The target is a DNA-binding helix-turn-helix domain-containing protein from Alphaproteobacteria: MLNEGLGAVVEKYLRRFYDEAAEAAEQANVYDFVIEEVERRLISVTLDVAKGNRLKTAKILGLNRNTLLKKMRRLDLDDKWIEKRAVERKPLLRERKRK

The starting binder is an 88-residue minibinder: GLSEEELKEIVAGPYGPEVREAAERLKRASKEEAKRIARELAEEMSPSSAFFSLLAFAPEIRAFGEEAREATREALAELIRLWLERRR

The predicted pose of the binder on its target:
């Protein structure tokens, strides 16, 4: 169910990837490049759901804690990233800015 | 479907201001300036995250003309190069 909408978004983005960066894409390991970003986003959102709790995050993801921590280091999900998201996580109850 | 503005917000995440600033600078950047913009953004976020975040802005940037399109291409290529370097 979610894959139908998710799949369309992923496809649209990958087509733009190739449209904007075809030459560079041929030099990259595209599989790893794309999957790394998806993995980073999955873990990041799950951290938000778990309010930063790594053990809970690991349980939600189906990973043991050490595996999660290893992935976070590889993906540069460090204290800077986590702290920046924490600053932004709670304006949700109010419309504060206009565009 | 997902609007372009919604896509920009989702992909940039907590780095929205940094990515939007980089996108604005790219609209009038030379190729060398584009490389510097890419390197600066990659210091705030990983090269791959910076890449996909800027990619969401690419249609907006290239609308400013051929130079902006070339600058965008150069910045994206630089981010891939940085990503490759950091892996090895």

The site is a mostly helical surface where the target's Y13, F17 and F33 lie among charged residues such as R16, E20, E37 and R40. The binder covers it mainly with helices 4 and 5, while an earlier loop reaches the target's W81 and K84. All structures and binding outcomes here are computed predictions, with nothing measured in an assay. Each step makes replacements in the parent, meaning the best binder so far.

## Step 1: S48T

Binder S48, in helix 4, rests on target F33 and hydrogen-bonds to R40. The binder bearing S48T is predicted to engage the target more tightly than the starting design, and becomes the parent. Threonine keeps those contacts, packs against E36 and hydrogen-bonds to E37, although binder F52 and L55 let go of Y13. Its methyl probably adds packing without sacrificing the hydroxyl.

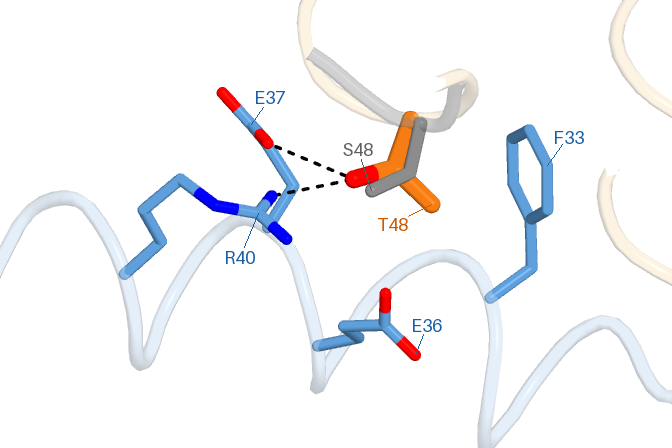
S48T beside target F33, E36, E37 and R40, with the old side chain gray, the new one orange and target residues blue. Dashes in these pictures mark polar contacts in a single prediction; only those that persist from model to model count as bonds in the text.

## Step 2: E70R

E70, in helix 5, has no steady target contact. The E70R variant is expected to keep the parent's affinity and is set aside. Arginine finds no partner either, which may be why reversing the charge matters little.

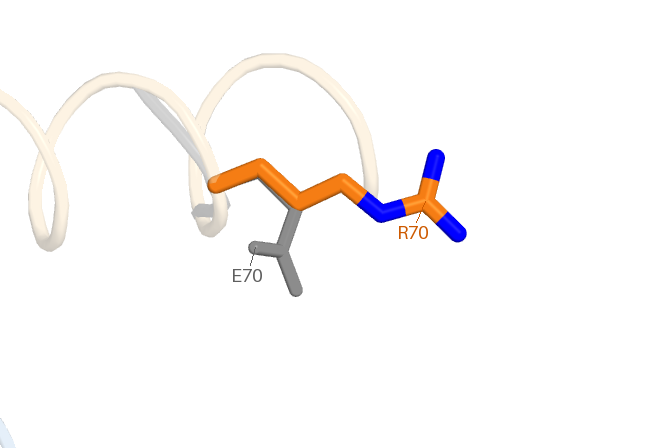
E70R, with no target residue close enough to draw.

## Step 3: F51V and L84I

F51, in helix 4, packs against target F17, A21 and F33, and L84, in helix 5, against A28. The pair is likely beneficial for binding and is carried forward. V51 keeps F17 and F33, and I84 keeps A28. Binder I80 now reaches F17 and R69 pairs with E20, while a few other contacts lapse. A smaller residue at 51 may let helix 5 settle closer, but neither replacement is tested alone.

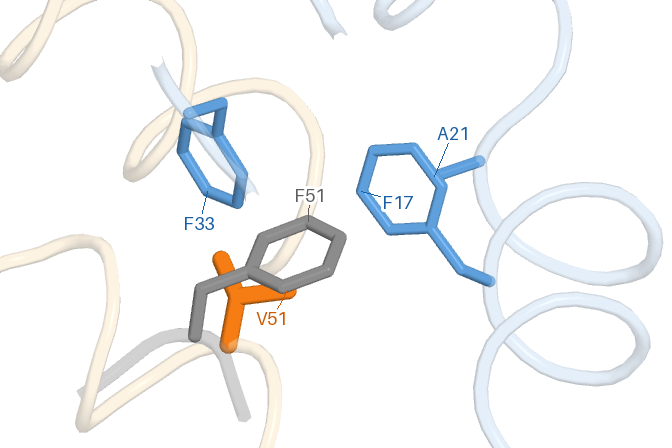
F51V with target F17, A21 and F33.

## Step 4: Y15D and F52M

Loop residue Y15 lies against target W81 and K84, and F52, in helix 4, against F17, F33, V34 and E37. Introducing both replacements lowers predicted affinity, so the parent stays. D15 has no steady contact, neighboring P14 loses W81 and K84, and M52 holds only F33 and E37. Losing either aromatic ring could be responsible.

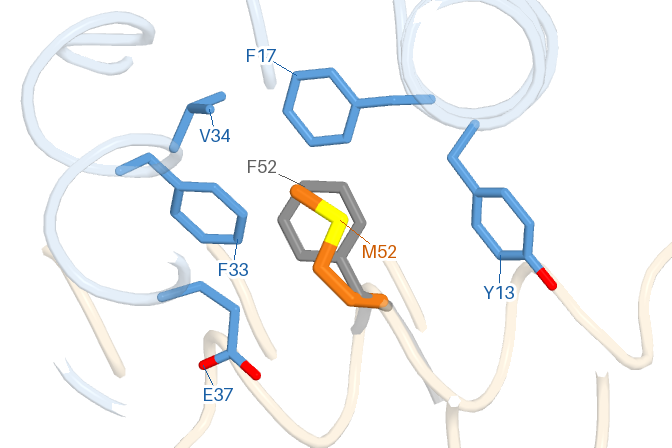
F52M with target Y13, F17, F33, V34 and E37.

## Step 5: S3T

S3, in the N-terminal loop, makes no lasting target contact. Against the parent, S3T likely ties on binding and is not kept. Threonine is equally unengaged, so its methyl apparently has nothing to pack against.

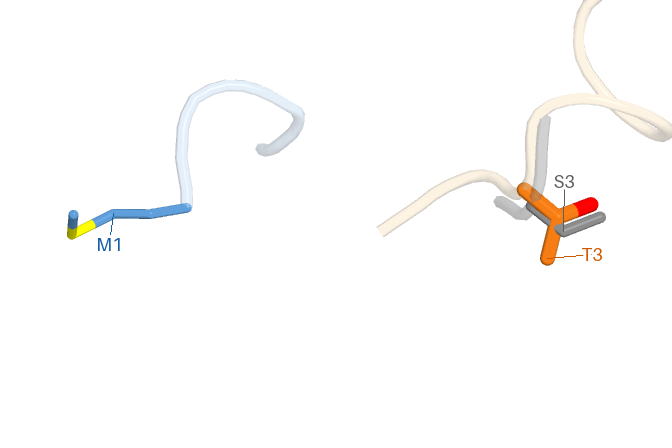
S3T near target M1.

## Step 6: V51W

V51 sits against target F17 and F33. With V51W, the modelled interaction loses a great deal of strength, and valine stays. Tryptophan touches the same rings, but binder T48 loses E36, V11 loses Y13 and E4 loses its salt bridge to R16. The bulky indole probably props the surfaces apart, consistent with step 3.

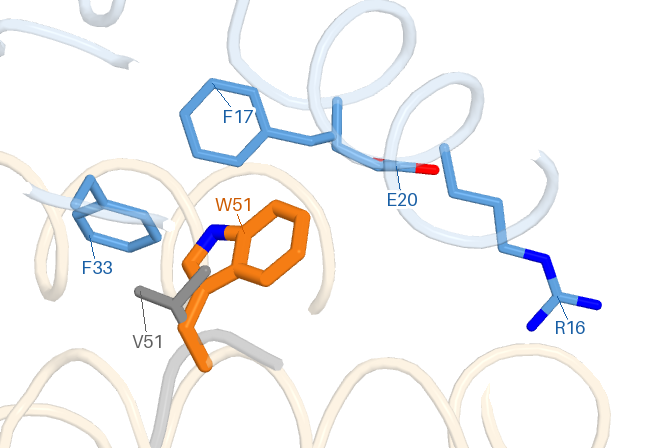
V51W with target R16, F17, E20 and F33.

## Step 7: A23V, L55I and A56F

A23, in helix 2, is off the interface. In helix 4, L55 spans target Y13, R16, F17 and E20, and A56 touches Y13. This binder is predicted to engage less tightly than the parent and is dropped. V23 stays unengaged and F56 keeps Y13, but I55 loses Y13 and E20, and binder R73 loses its E20 salt bridge. Branching at 55 or bulk at 56 may disturb the fit.

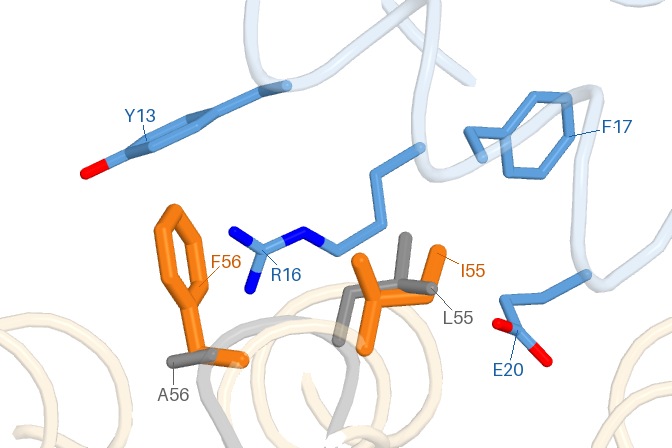
L55I and A56F with target Y13, R16, F17 and E20.

## Step 8: R62S

R62, in helix 4, forms a salt bridge with target E20. The R62S variant should keep the parent's affinity, by prediction, and is not adopted. Serine loses the bridge, which may be redundant because binder R69 and R73 also pair with E20.

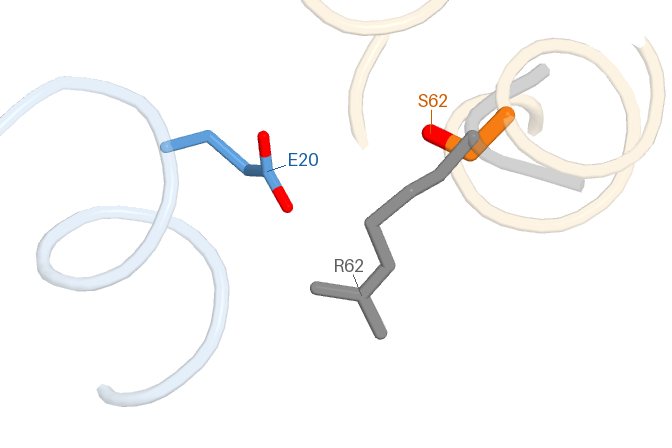
R62S with target E20.

## Step 9: L2I, E18A and E44W

L2 grazes the target's N-terminus, E18 in helix 2 pairs with K84, and E44 in helix 3 brushes K80. The combination is likely neutral for binding, leaving the parent unchanged. I2 remains marginal, and A18 and W44 make no steady contact. The K84 salt bridge therefore looks dispensable.

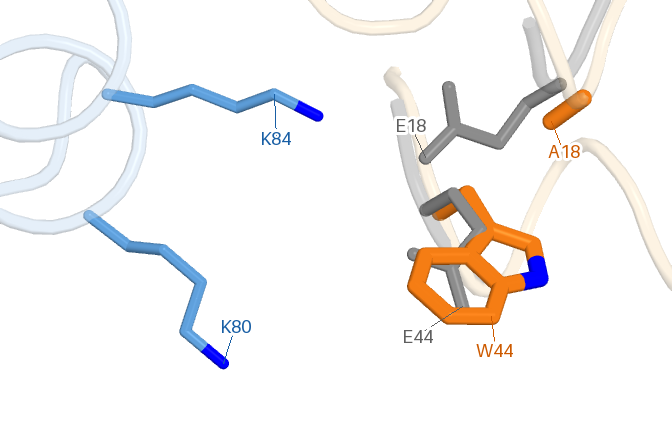
E44W and E18A with target K80 and K84.

## Step 10: S3A

Binder S3 has no steady partner on the target. Introducing S3A preserves predicted affinity, and the parent stands. Alanine makes no contact either, suggesting that the hydroxyl contributes little.

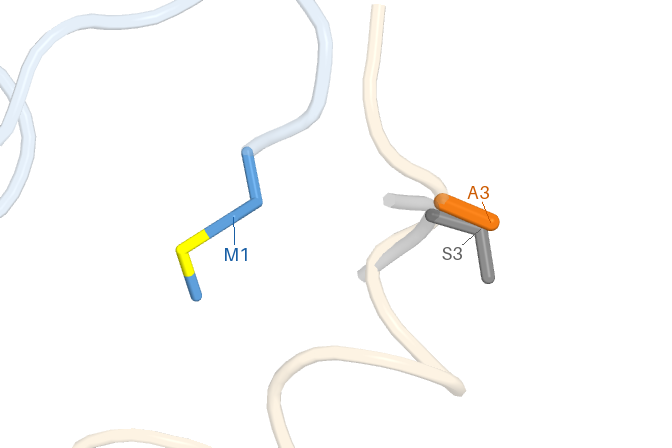
S3A near target M1.

## Step 11: E18D and R73L

E18 pairs with target K84. R73, in helix 5, packs along E20, forms a salt bridge with it and hydrogen-bonds to the D19 backbone. Against the parent, this pair likely loses heavily on binding and is discarded. D18 misses K84, L73 retains only the packing, and binder R69 also loses its E20 bridge. Since step 9 tolerates losing the K84 bridge, R73L is the stronger suspect.

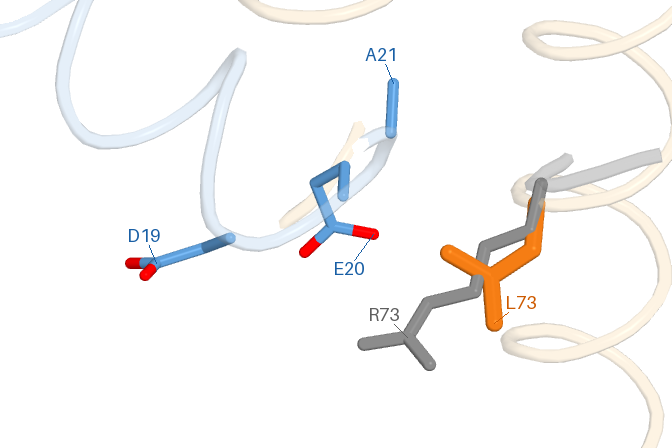
R73L with target D19, E20 and A21.

## Step 12: P14A

Loop residue P14 nestles against target W81, K84 and R85. The P14A interaction keeps the parent's computed strength, and proline is retained. Alanine gives up that patch and only skims R41, while nearby binder residues also shed contacts. The contacts do not explain the tie.

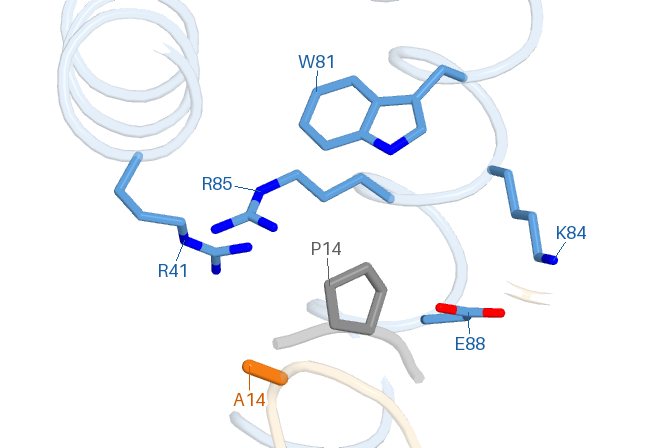
P14A with target R41, W81, K84, R85 and E88.

## Step 13: E43K, R62H and R69M

E43, in helix 3, grazes target K80, while R62 and helix 5's R69 form salt bridges with E20. This binder is predicted to engage as tightly as the parent, which stays. K43 and H62 have no steady contact, and M69 packs on E20. Binder R73 loses its D19 hydrogen bond but keeps its E20 bridge, which may suffice.

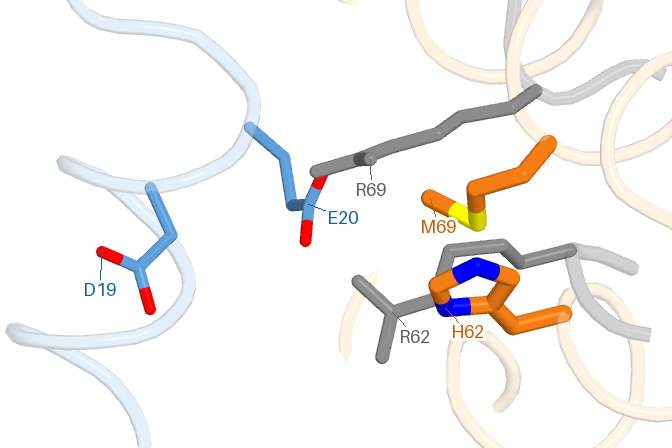
R69M and R62H with target D19 and E20.

## Step 14: L2Y

Binder L2 only brushes the target's M1 and L2. The L2Y variant is expected to match the parent's affinity and is passed over. Tyrosine makes no steady contact, so this terminus seems to offer little to grip.

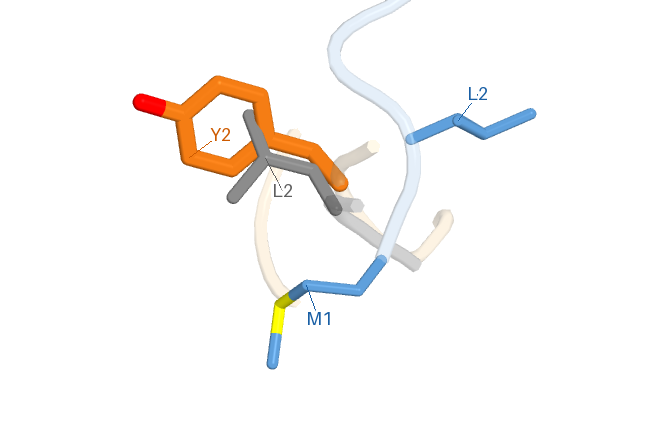
L2Y near target M1 and L2.

## Step 15: A12L, E70R and T72F

A12, in helix 1, skims target R41, while E70 and T72, in helix 5, have no steady contact. The trio is likely beneficial for binding and becomes the parent. L12 still only skims R41 and R70 stays free, but F72 packs against E20, perhaps covering its methylenes. With E70R neutral in step 2, T72F is a plausible contributor, though it is not isolated.

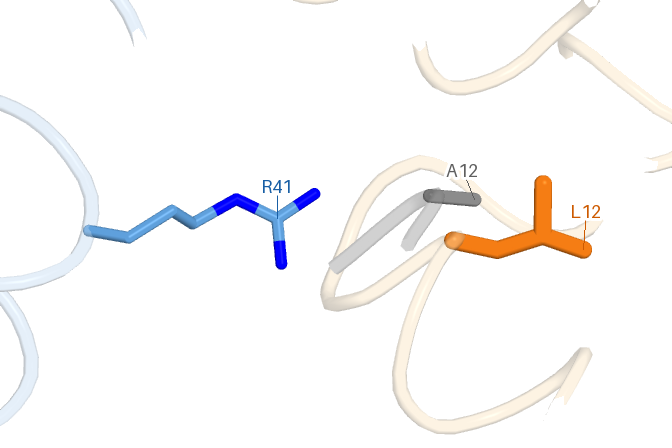
A12L with target R41.

## Step 16: E4M, T48S and F52M

E4, in helix 1, touches target L2. T48 packs on F33, E36 and E37 and hydrogen-bonds to E37 and R40, while F52 contacts F17, F33, V34 and E37. Introducing these replacements lowers predicted affinity, so none is kept. M4 hardly reaches M1, M52 loses F17, and S48 packs only on F33, with hydrogen bonds to E36 and R40. Thinner central packing is a likely cause, echoing steps 1 and 4.

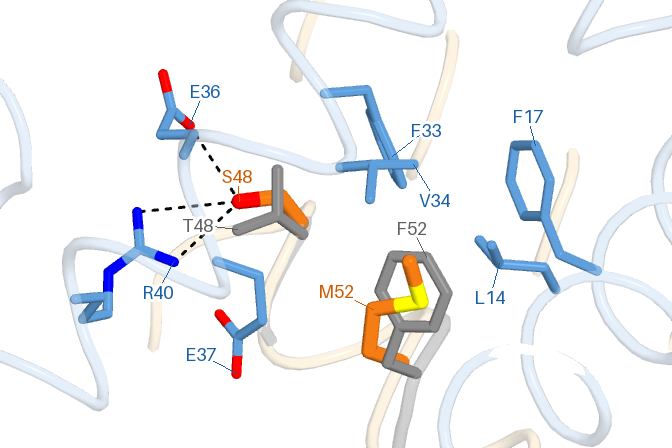
F52M and T48S with target L14, F17, F33, V34, E36, E37 and R40.

## Step 17: F52M, A56F and R73Y

F52 sits on the target's F17, F33, V34 and E37, A56 touches Y13, and R73 holds D19 and E20. Against the parent, this set likely loses by a wide margin and is dropped. M52 again misses F17, F56 trades Y13 for a backbone hydrogen bond to R16, and Y73 touches only A21. Lost aromatic packing and lost charge pairing may both contribute.

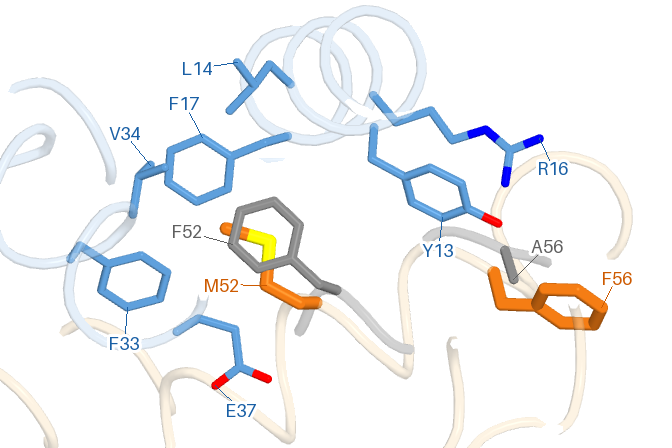
F52M and A56F with target Y13, L14, R16, F17, F33, V34 and E37.

## Step 18: L55D and I80V

L55 covers target Y13, R16, F17 and E20, and I80, in helix 5, packs on F17, A24 and F33. The modelled interaction is far weaker than the parent's, and both replacements are rejected. D55 and V80 each lose F17, and D55 also loses E20. A carboxylate near an aromatic patch and acidic E20 is probably costly, though the shorter valine may share the blame.

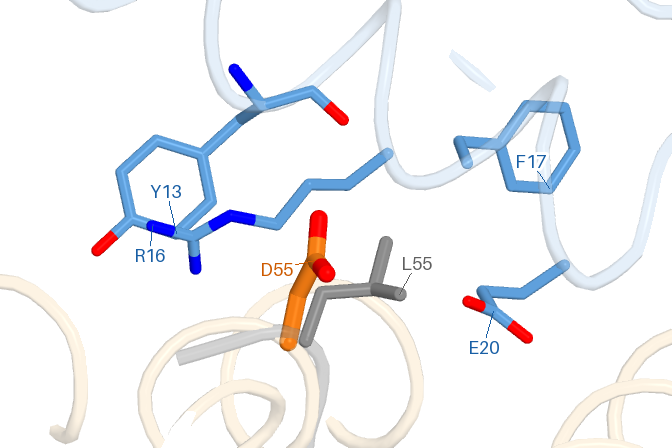
L55D with target Y13, R16, F17 and E20.

## The resulting binder

The best design overall comes from step 15 and carries A12L, S48T, F51V, E70R, T72F and L84I. It is predicted to bind far better than the start, with a confidently modelled interface.

Its sequence is: GLSEEELKEIVLGPYGPEVREAAERLKRASKEEAKRIARELAEEMSPTSAVFSLLAFAPEIRAFGEEARRAFREALAELIRLWIERRR

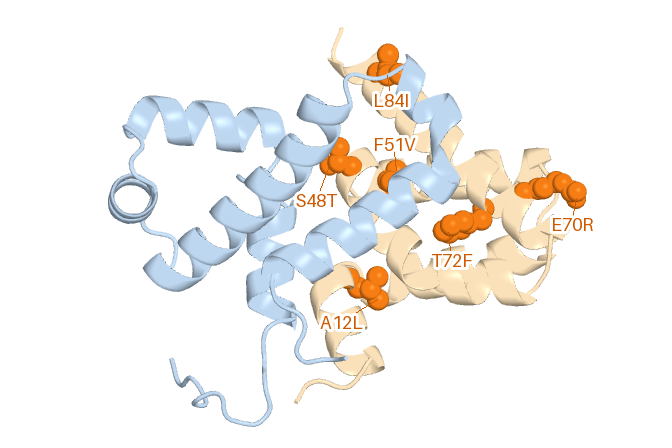
The final complex, with the target pale blue, the binder pale orange and side chains that differ from the start as orange spheres.

## What this target wants

The predictions favor a close hydrophobic fit around target F17 and F33, supplied by binder V51, F52, L55 and I80. Position 51 does best small, and tryptophan there is strongly disfavored. Phenylalanine at 52, leucine at 55, alanine at 56 and isoleucine at 80 are worth keeping, although their alternatives lose only in combinations. Avoid an acid at 55 in particular.

Beside that patch, the predictions favor threonine at 48, which combines packing with hydrogen bonds to target E37 and R40. At target D19 and E20 they favor arginine at binder position 73, possibly helped by phenylalanine at 72. Both variants lacking R73 fall sharply, whereas the salt bridges from binder E18, R62 and R69 appear expendable. Binder positions 2, 3 and 14 tolerate the replacements tried with no predicted gain, so helices 4 and 5 deserve the most care.